# Mutating a minibinder against a Luteibacter S24 family peptidase

The target, an S24 family peptidase from Luteibacter or one domain of it: MGNELHASRASHEQLTELLSPSSQIRRLRVLDDAMRGTICAGDIITVDTGNRDIDSGHCYLVVSEGAVRVRRLSFEGAVLSVNADSPDKTSYPDAIVAAGADDFVVLGRVIDRQGDKGL

The starting design, an 86-residue minibinder: LSREERRAARRVAAIDPSAYDFRDERDVRRLRRLLRRLAREIRHPSRATLRAARRTLKELMRRGAPDSVAGDMIDLILEISALLAQ

Co-folded model of the target and the binder:
């Protein structure tokens, strides 16, 4: 059971069948606590897949090291830091991505979260 | 899997992303058709073929696939990742 997926579509088949291809919004359930402090496992995030330009300090859905992940992206000079908000850096280490790296791509910007906790 | 279905998954996995010109509408239409075929038949390719298809889709996204196909490619990346997690 590899770490191939850290967020999955909440209604994948419904989205595929109901929406024509023009929609850029996806709703995903977050499956791990990498973004703890901001986004918890079980939360539903809303991702704008039409916004893939990196604005430092914001959260993005990415493919990083072969897996789909949610991370905070910031430019630090010529490199991109790919950070987990969790203080647990053993489980969720931060990473640095060089310009032009072929193991990283942005899929969309996280624009909202809805949590179940606190009710 | 039919021979046609195995061909679609292998064709996506074997795409050379640098050979596609996303400004050329014919290239984009061909890609969209292959992506739709793969979406219908994704459940049967080997795990190695699925990982290769995801790598190719990731690279096409990284090279700036236009919005007209990017949504389909993102959906496939997510579906492949869910299948590989099973």
């Amino acid at each position: 059971m590899g770490n191939e997926l850290h967020a999955s579509r909440a209604s994948h088949e419904q989205l595929t069948e109901l929406l024509s291809p023009s929609s850029q919004i996806r709703r995903l359930r977050v499956l791990d606590d990498a973004m703890r402090g901001t986004i918890c496992a079980g939360d539903i995030i809303t991702v704008d897949t039409g916004n893939r330009d990196i604005d430092s300090g914001h959260c993005y859905l990415v493919v990083s090291e072969g897996a789909v992940r949610v991370r905070r992206l910031s430019f630090e000079g010529a490199v991109l830091s790919v950070n987990a908000d969790s203080p647990d850096k053993t489980s969720y280490p931060d990473a640095i991505v060089a310009a032009g790296a072929d193991d990283f791509v942005v899929l969309g910007r996280v624009i909202d979260r809805q949590g179940d906790k606190g009710l | 899997l039919s021979r046609e279905e195995r061909r679609a998954a292998r064709r996506v996995a074997a795409i050379d992303p640098s050979a596609y010109d996303f400004r050329d509408e014919r290239d984009v239409r061909r890609l969209r058709r292959l992506l739709r075929r793969l979406a219908r038949e994704i459940r049967h390719p080997s795990r190695a073929t699925l990982r290769a298809a995801r790598r190719t889709l990731k690279e096409l996204m990284r090279r700036g696939a236009p919005d007209s196909v990017a949504g389909d490619m993102i959906d496939l990346i997510l579906e492949i990742s869910a299948l590989l997690a099973q």

The site lay largely on the target's strands, where the hydrophobic L28, V63, V68, V105 and L107 were bordered by the polar Q24, R26, R52 and D102. From binder helix 3, K58 and R62 lay against target V105, and M61 against target R52. From helix 4, I74 and I77 covered target L107, while D67 and D75 formed salt bridges with target R52 and R26, respectively.

All structures and outcomes here were computed, not measured in an assay.

## M61E and L78K

With M61E and L78K introduced, the predicted verdict was a large impairment of binding. In the starting design, binder M61 had rested on target R52, and binder L78 on target L28 and V68. The mutant could not be placed reliably. Burying a lysine among hydrophobic side chains was a plausible cost, but neither mutation was tested alone. Both were discarded.

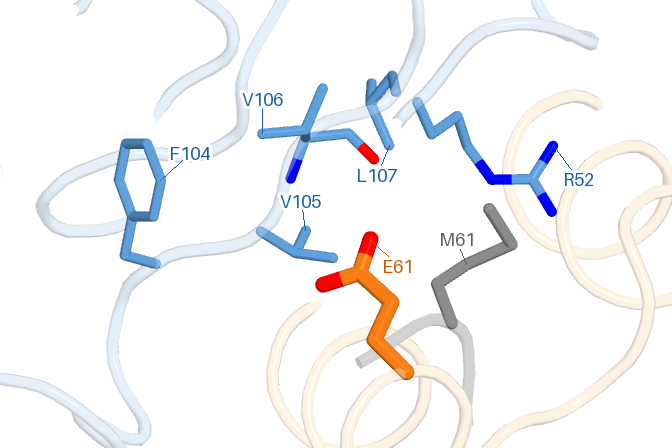
M61E laid onto the earlier pose, with the old side chain in gray, the new one in orange, and target R52, F104, V105, V106 and L107 in blue. These views use one predicted model apiece and draw its polar contacts as dashes; the discussion ignores those that don't recur across predictions.

## R54W

R54W was predicted to leave the binder holding the target far more tightly. The arginine on helix 3 had hydrogen-bonded to the backbone of target G66, whereas the tryptophan spread across target V63, G66, A67 and V68. Its broad ring probably buried nonpolar surface that arginine had left uncovered. On helix 4, D72 and the backbone of G71 also picked up target R26. This became the best design so far.

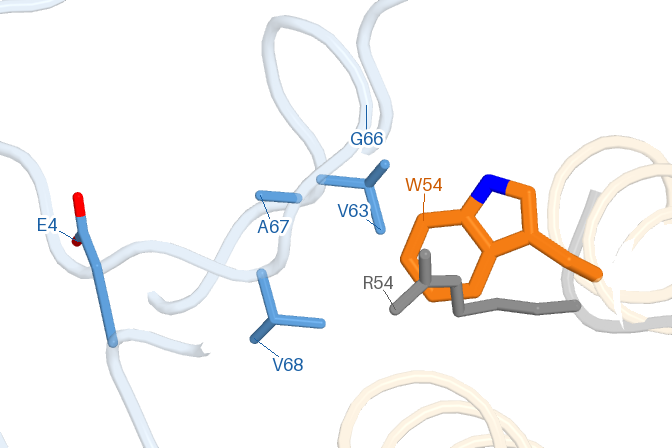
R54W with target V63, G66, A67 and V68.

## G64L and A82I

Given G64L and A82I, predicted binding rose. Neither side chain explained why: binder loop residue 64 only grazed target R52 before and after, and residue 82 on helix 4 lost its faint contact with target N3. The effect may have been indirect, since binder M61 reached target V105 and binder R62 hydrogen-bonded to the target backbone at G100 and A101, although binder D67 lost its salt bridge. Both mutations were carried forward with R54W.

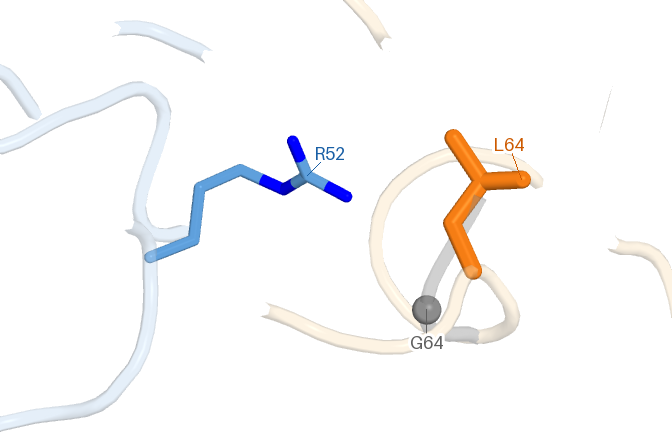
G64L with target R52.

## A65G and I77W

For A65G and I77W, the computed call was binding far below that of the best design so far. The backbone of binder A65 had hydrogen-bonded to target R52, and binder I77 had just brushed target L107. No dependable pose emerged. Glycine may have loosened the loop, or tryptophan may have crowded the interface; neither was kept.

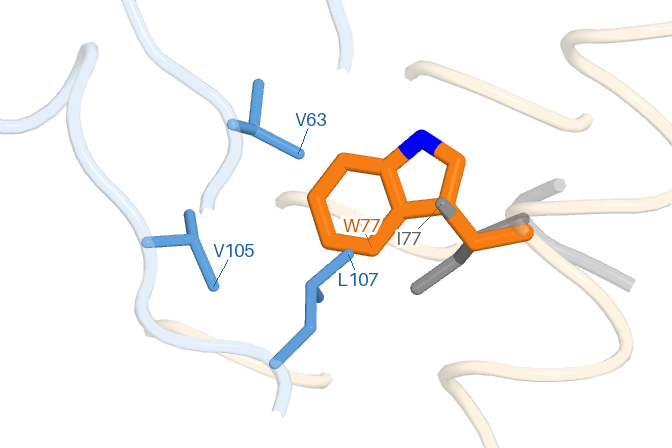
I77W laid onto the earlier pose, with target V63, V105 and L107.

## G71N

When G71N was introduced, the prediction was impaired binding. Binder G71, on helix 4, had made backbone hydrogen bonds to target Q24 and R26. Asparagine instead leaned on Q24, the pose shifted, and binder V69, A70 and D72 lost contacts with those two target residues. Glycine probably allowed the close backbone approach that the earlier pose relied on, and it was retained.

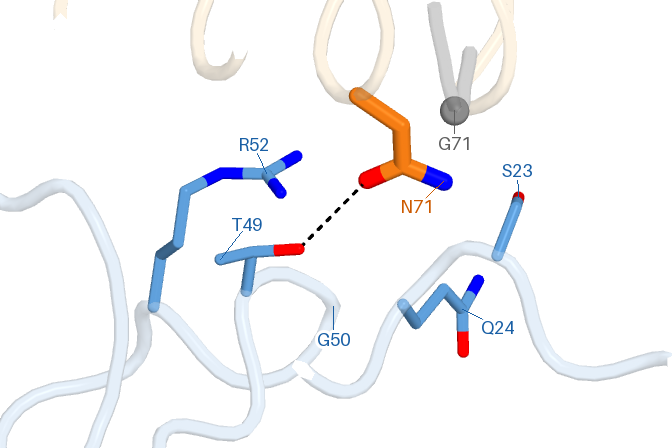
G71N with target S23, Q24, T49 and R52, the old binder laid onto the new pose.

## D72H and D75E

D72H and D75E together were expected to leave the binder much less tightly bound. Both helix 4 aspartates had formed salt bridges with target R26, and the mutant had no trustworthy placement. Histidine removed a negative charge and glutamate lengthened the reach of the other, so either could have disturbed the pairing. The aspartates stayed.

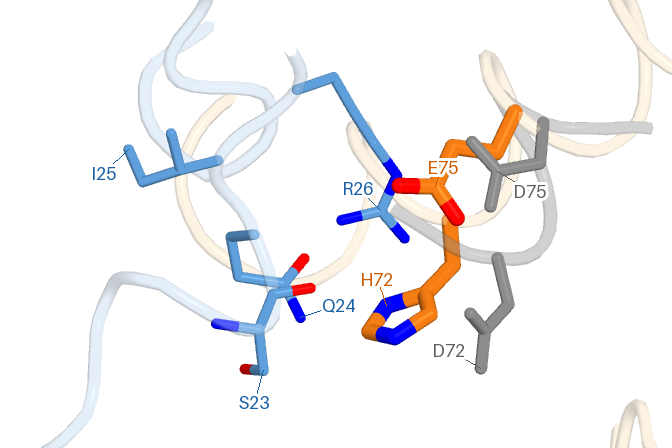
D75E and D72H laid onto the earlier pose, with target S23, Q24, I25 and R26.

## L64G

Modelled binding, given the reversion L64G, dropped. Binder L64 had only skimmed target R52, and glycine made no steady contact. Elsewhere, binder M61, R62 and P66 lost contacts with target V105, A101 and R52, respectively, although binder D67 regained its salt bridge. Because binder I82 remained, this design isolated a benefit of leucine, perhaps in shaping the loop. L64 was kept.

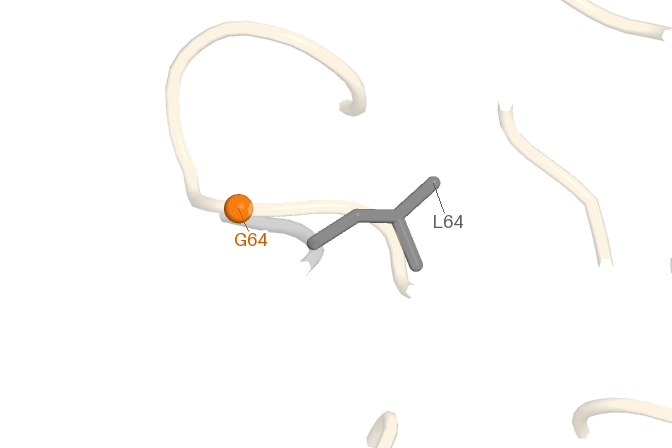
L64G, with the old binder laid onto the new pose and no target residue near enough to draw.

## A70Q

The call for A70Q was a steep fall in predicted binding. Binder A70, on helix 4, had hydrogen-bonded through its backbone to target Q24. The glutamine design could not be positioned with confidence, so contacts offered no explanation; a long polar side chain may have been costly to bury here. It was set aside.

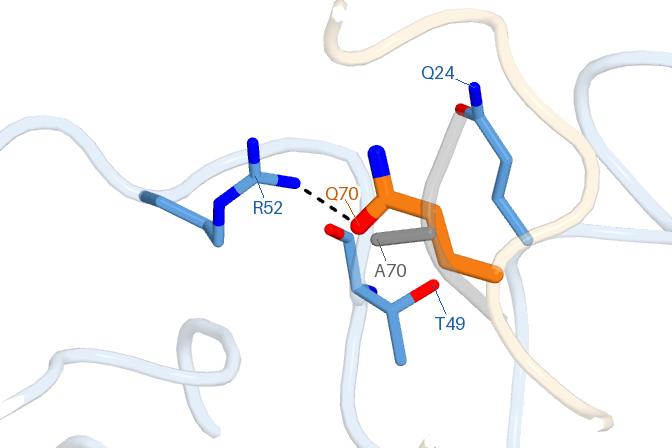
A70Q with target Q24, T49 and R52.

## L64Y and A70M

With L64Y and A70M in place, the computed verdict was severely impaired binding. Tyrosine lost leucine's faint touch on target R52, while methionine lay against that arginine, replacing alanine's backbone bond to target Q24. The binder shifted, and its W54, K58 and M61 came away from target V68, V63 and V105, respectively. That lost packing probably mattered, but could not be assigned to either mutation. Both were dropped.

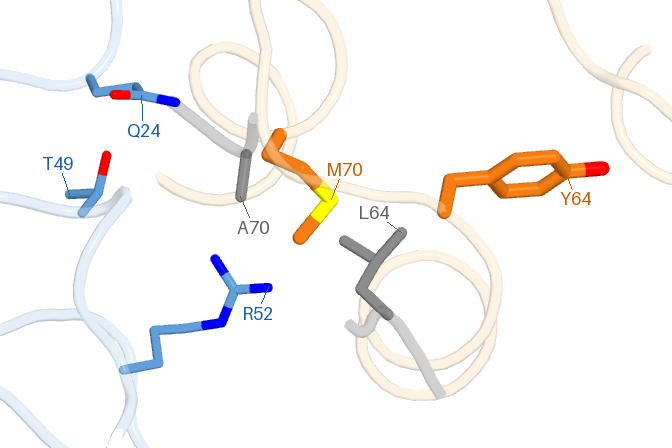
A70M and L64Y with target Q24, T49 and R52.

## R62N

R62N was predicted to leave the binder bound about as tightly as before. The helix 3 arginine had hydrogen-bonded to the target backbone at G100 and A101 and lain against target D102 and V105. Asparagine bonded to the backbone of target F104 instead, and binder W54 lost touch with target V68. The shorter polar side chain apparently found an adequate substitute partner. The best design so far kept R62.

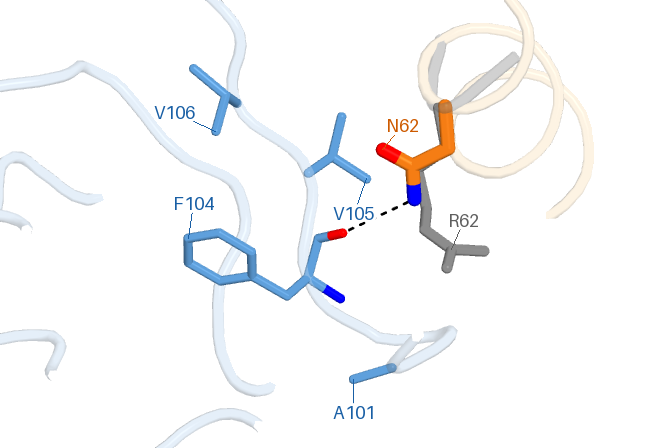
R62N with target A101, F104, V105 and V106, the old binder laid onto the new pose.

## P66F and A70L

Given P66F and A70L, expected binding fell sharply. Binder P66 had nestled against target R52 and D53, sharing a backbone hydrogen bond with R52, and binder A70 had bonded to target Q24. No reliable complex was obtained. Losing proline may have freed a loop that needed its rigidity, but this pair alone could not establish the cause. It was not adopted.

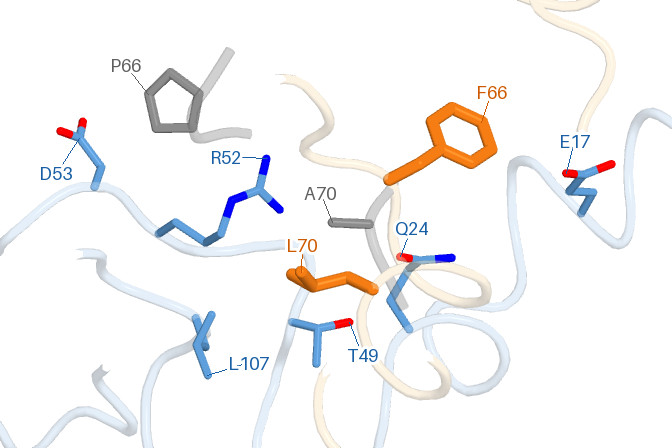
P66F and A70L laid onto the earlier pose, with target Q24, T49, R52, D53 and L107.

## W54R and L64G

For the reversions W54R and L64G, the call was much weaker predicted binding. Binder residue 54 traded its packing against target V63, G66 and V68 for a hydrogen bond to the G66 backbone, and binder G64 again had no steady contact. L64G alone had cost less, which supported the value of the aromatic ring. Neither reversion was kept.

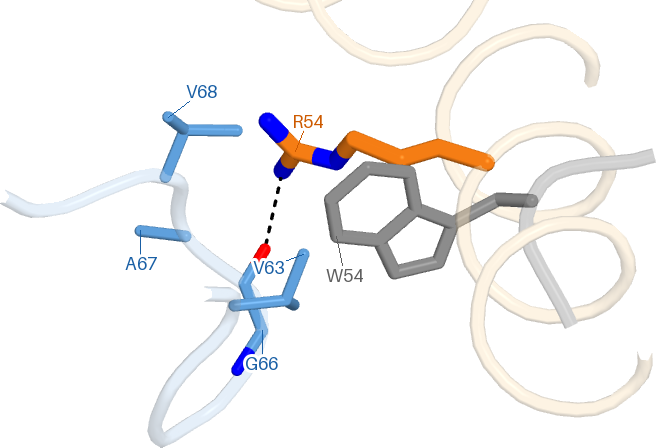
W54R with target V63, G66, A67 and V68.

## G71D

Once G71D was introduced, the modelled verdict was a large loss of binding. Aspartate lay against target S23 and R26 and formed a salt bridge with R26, but glycine's backbone hydrogen bonds disappeared, and binder V69 and A70 lost hold of target Q24. The new charge pair apparently could not repay the loss of that close fit. Glycine stayed.

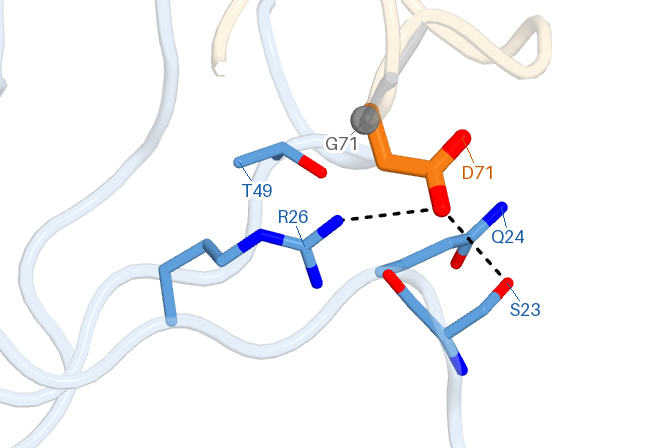
G71D with target S23, Q24, R26 and T49, the old binder laid onto the new pose.

## L78F

L78F was expected to leave the binder less tightly bound. The helix 4 leucine had contacted target L28 and V68; phenylalanine kept both and added target L61. The contacts did not explain the decline, though a rigid ring may have fitted this patch less well than a branched chain. Leucine was retained.

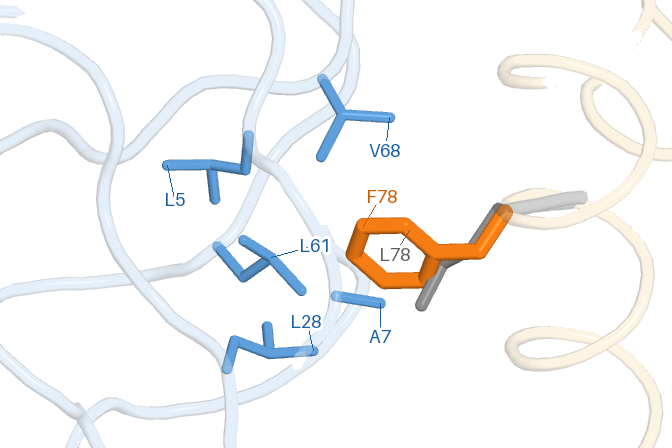
L78F with target L28, L61 and V68, the old binder laid onto the new pose.

## A70L and G71K

Predicted binding, given A70L and G71K, stayed about level. Backbone hydrogen bonds to target Q24 and R26 gave way to side-chain packing, leucine against target R52 and lysine against Q24. The pose shifted, taking binder W54 away from target V68 and onto target D102 and D103. Binder G71 thus seemed dispensable in this arrangement, but the best design so far was unchanged.

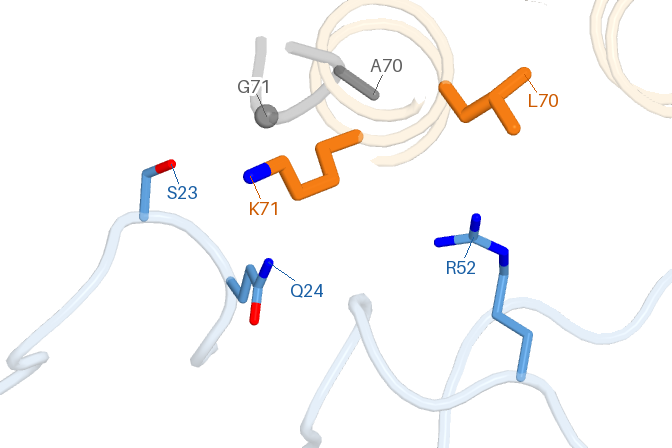
G71K and A70L with target S23, Q24 and R52, the old binder laid onto the new pose.

## L64G and A70L

For L64G and A70L, the computed call was stronger binding. Binder G64 lost leucine's light touch on target R52, and binder L70 only grazed R52 where alanine had bonded to target Q24. The binder shifted, however: its W54 left target V68, met target D103 and hydrogen-bonded to the backbone of target D102, while its L57 reached target V105.

Since L64G alone had fared worse, the gain in this background was attributable to A70L, probably through repositioning of the helices. Both mutations were kept.

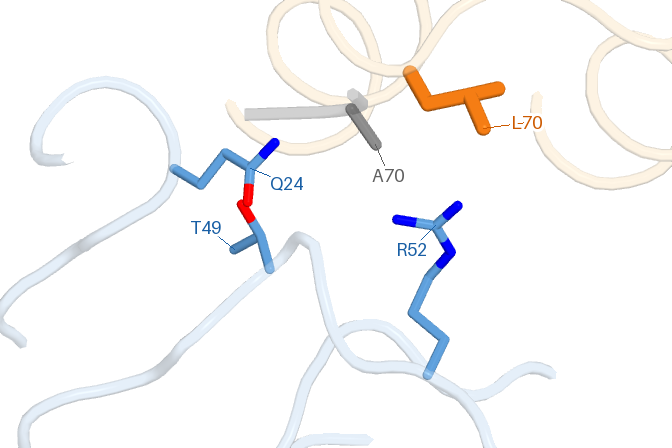
A70L with target Q24, T49 and R52.

## The final design

The best design overall: LSREERRAARRVAAIDPSAYDFRDERDVRRLRRLLRRLAREIRHPSRATLRAAWRTLKELMRRGAPDSVLGDMIDLILEISILLAQ

It carried R54W, A70L and A82I, with position 64 back at glycine. Its interface was modelled with confidence, and it was predicted to bind far better than the starting design. A82I was never tested alone.

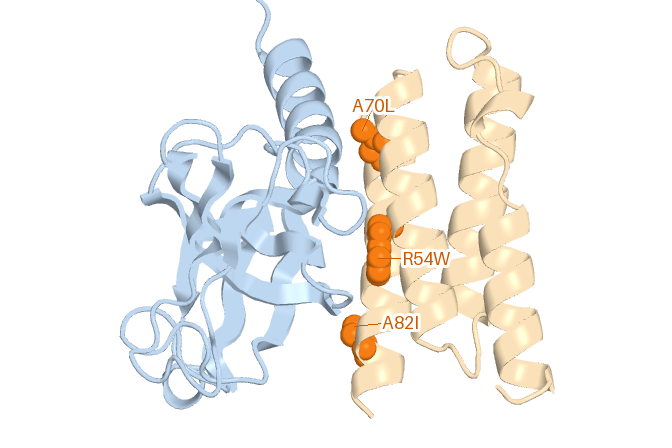
The whole final complex, with the target in pale blue, the binder in pale orange and the side chains that differ from the start as orange spheres.

## What this target wants from a binder

The predictions favored a hydrophobic center, with binder W54 over target V63 and G66, binder L57 and M61 on target V105, binder I74 and I77 on target L107, and leucine rather than phenylalanine at binder 78 against target L28. Around it, the binder's acidic D67 and D75 paired with target R52 and R26, and its K58 hydrogen-bonded to the target backbone. Binder position 62 accepted arginine or asparagine.

Other binder positions depended on their neighbors. Leucine was favored at 64 while 70 was alanine, but G64 with L70 did better still. The predictions argued against glutamine at 70 and against asparagine or aspartate at 71, where glycine was the safer choice and lysine was tolerated alongside L70. With less certainty, because the mutations came in pairs, they also favored avoiding charges at 61 and 78, tryptophan at 77, tyrosine at 64 with methionine at 70, and changes to binder A65, P66, D72 and D75.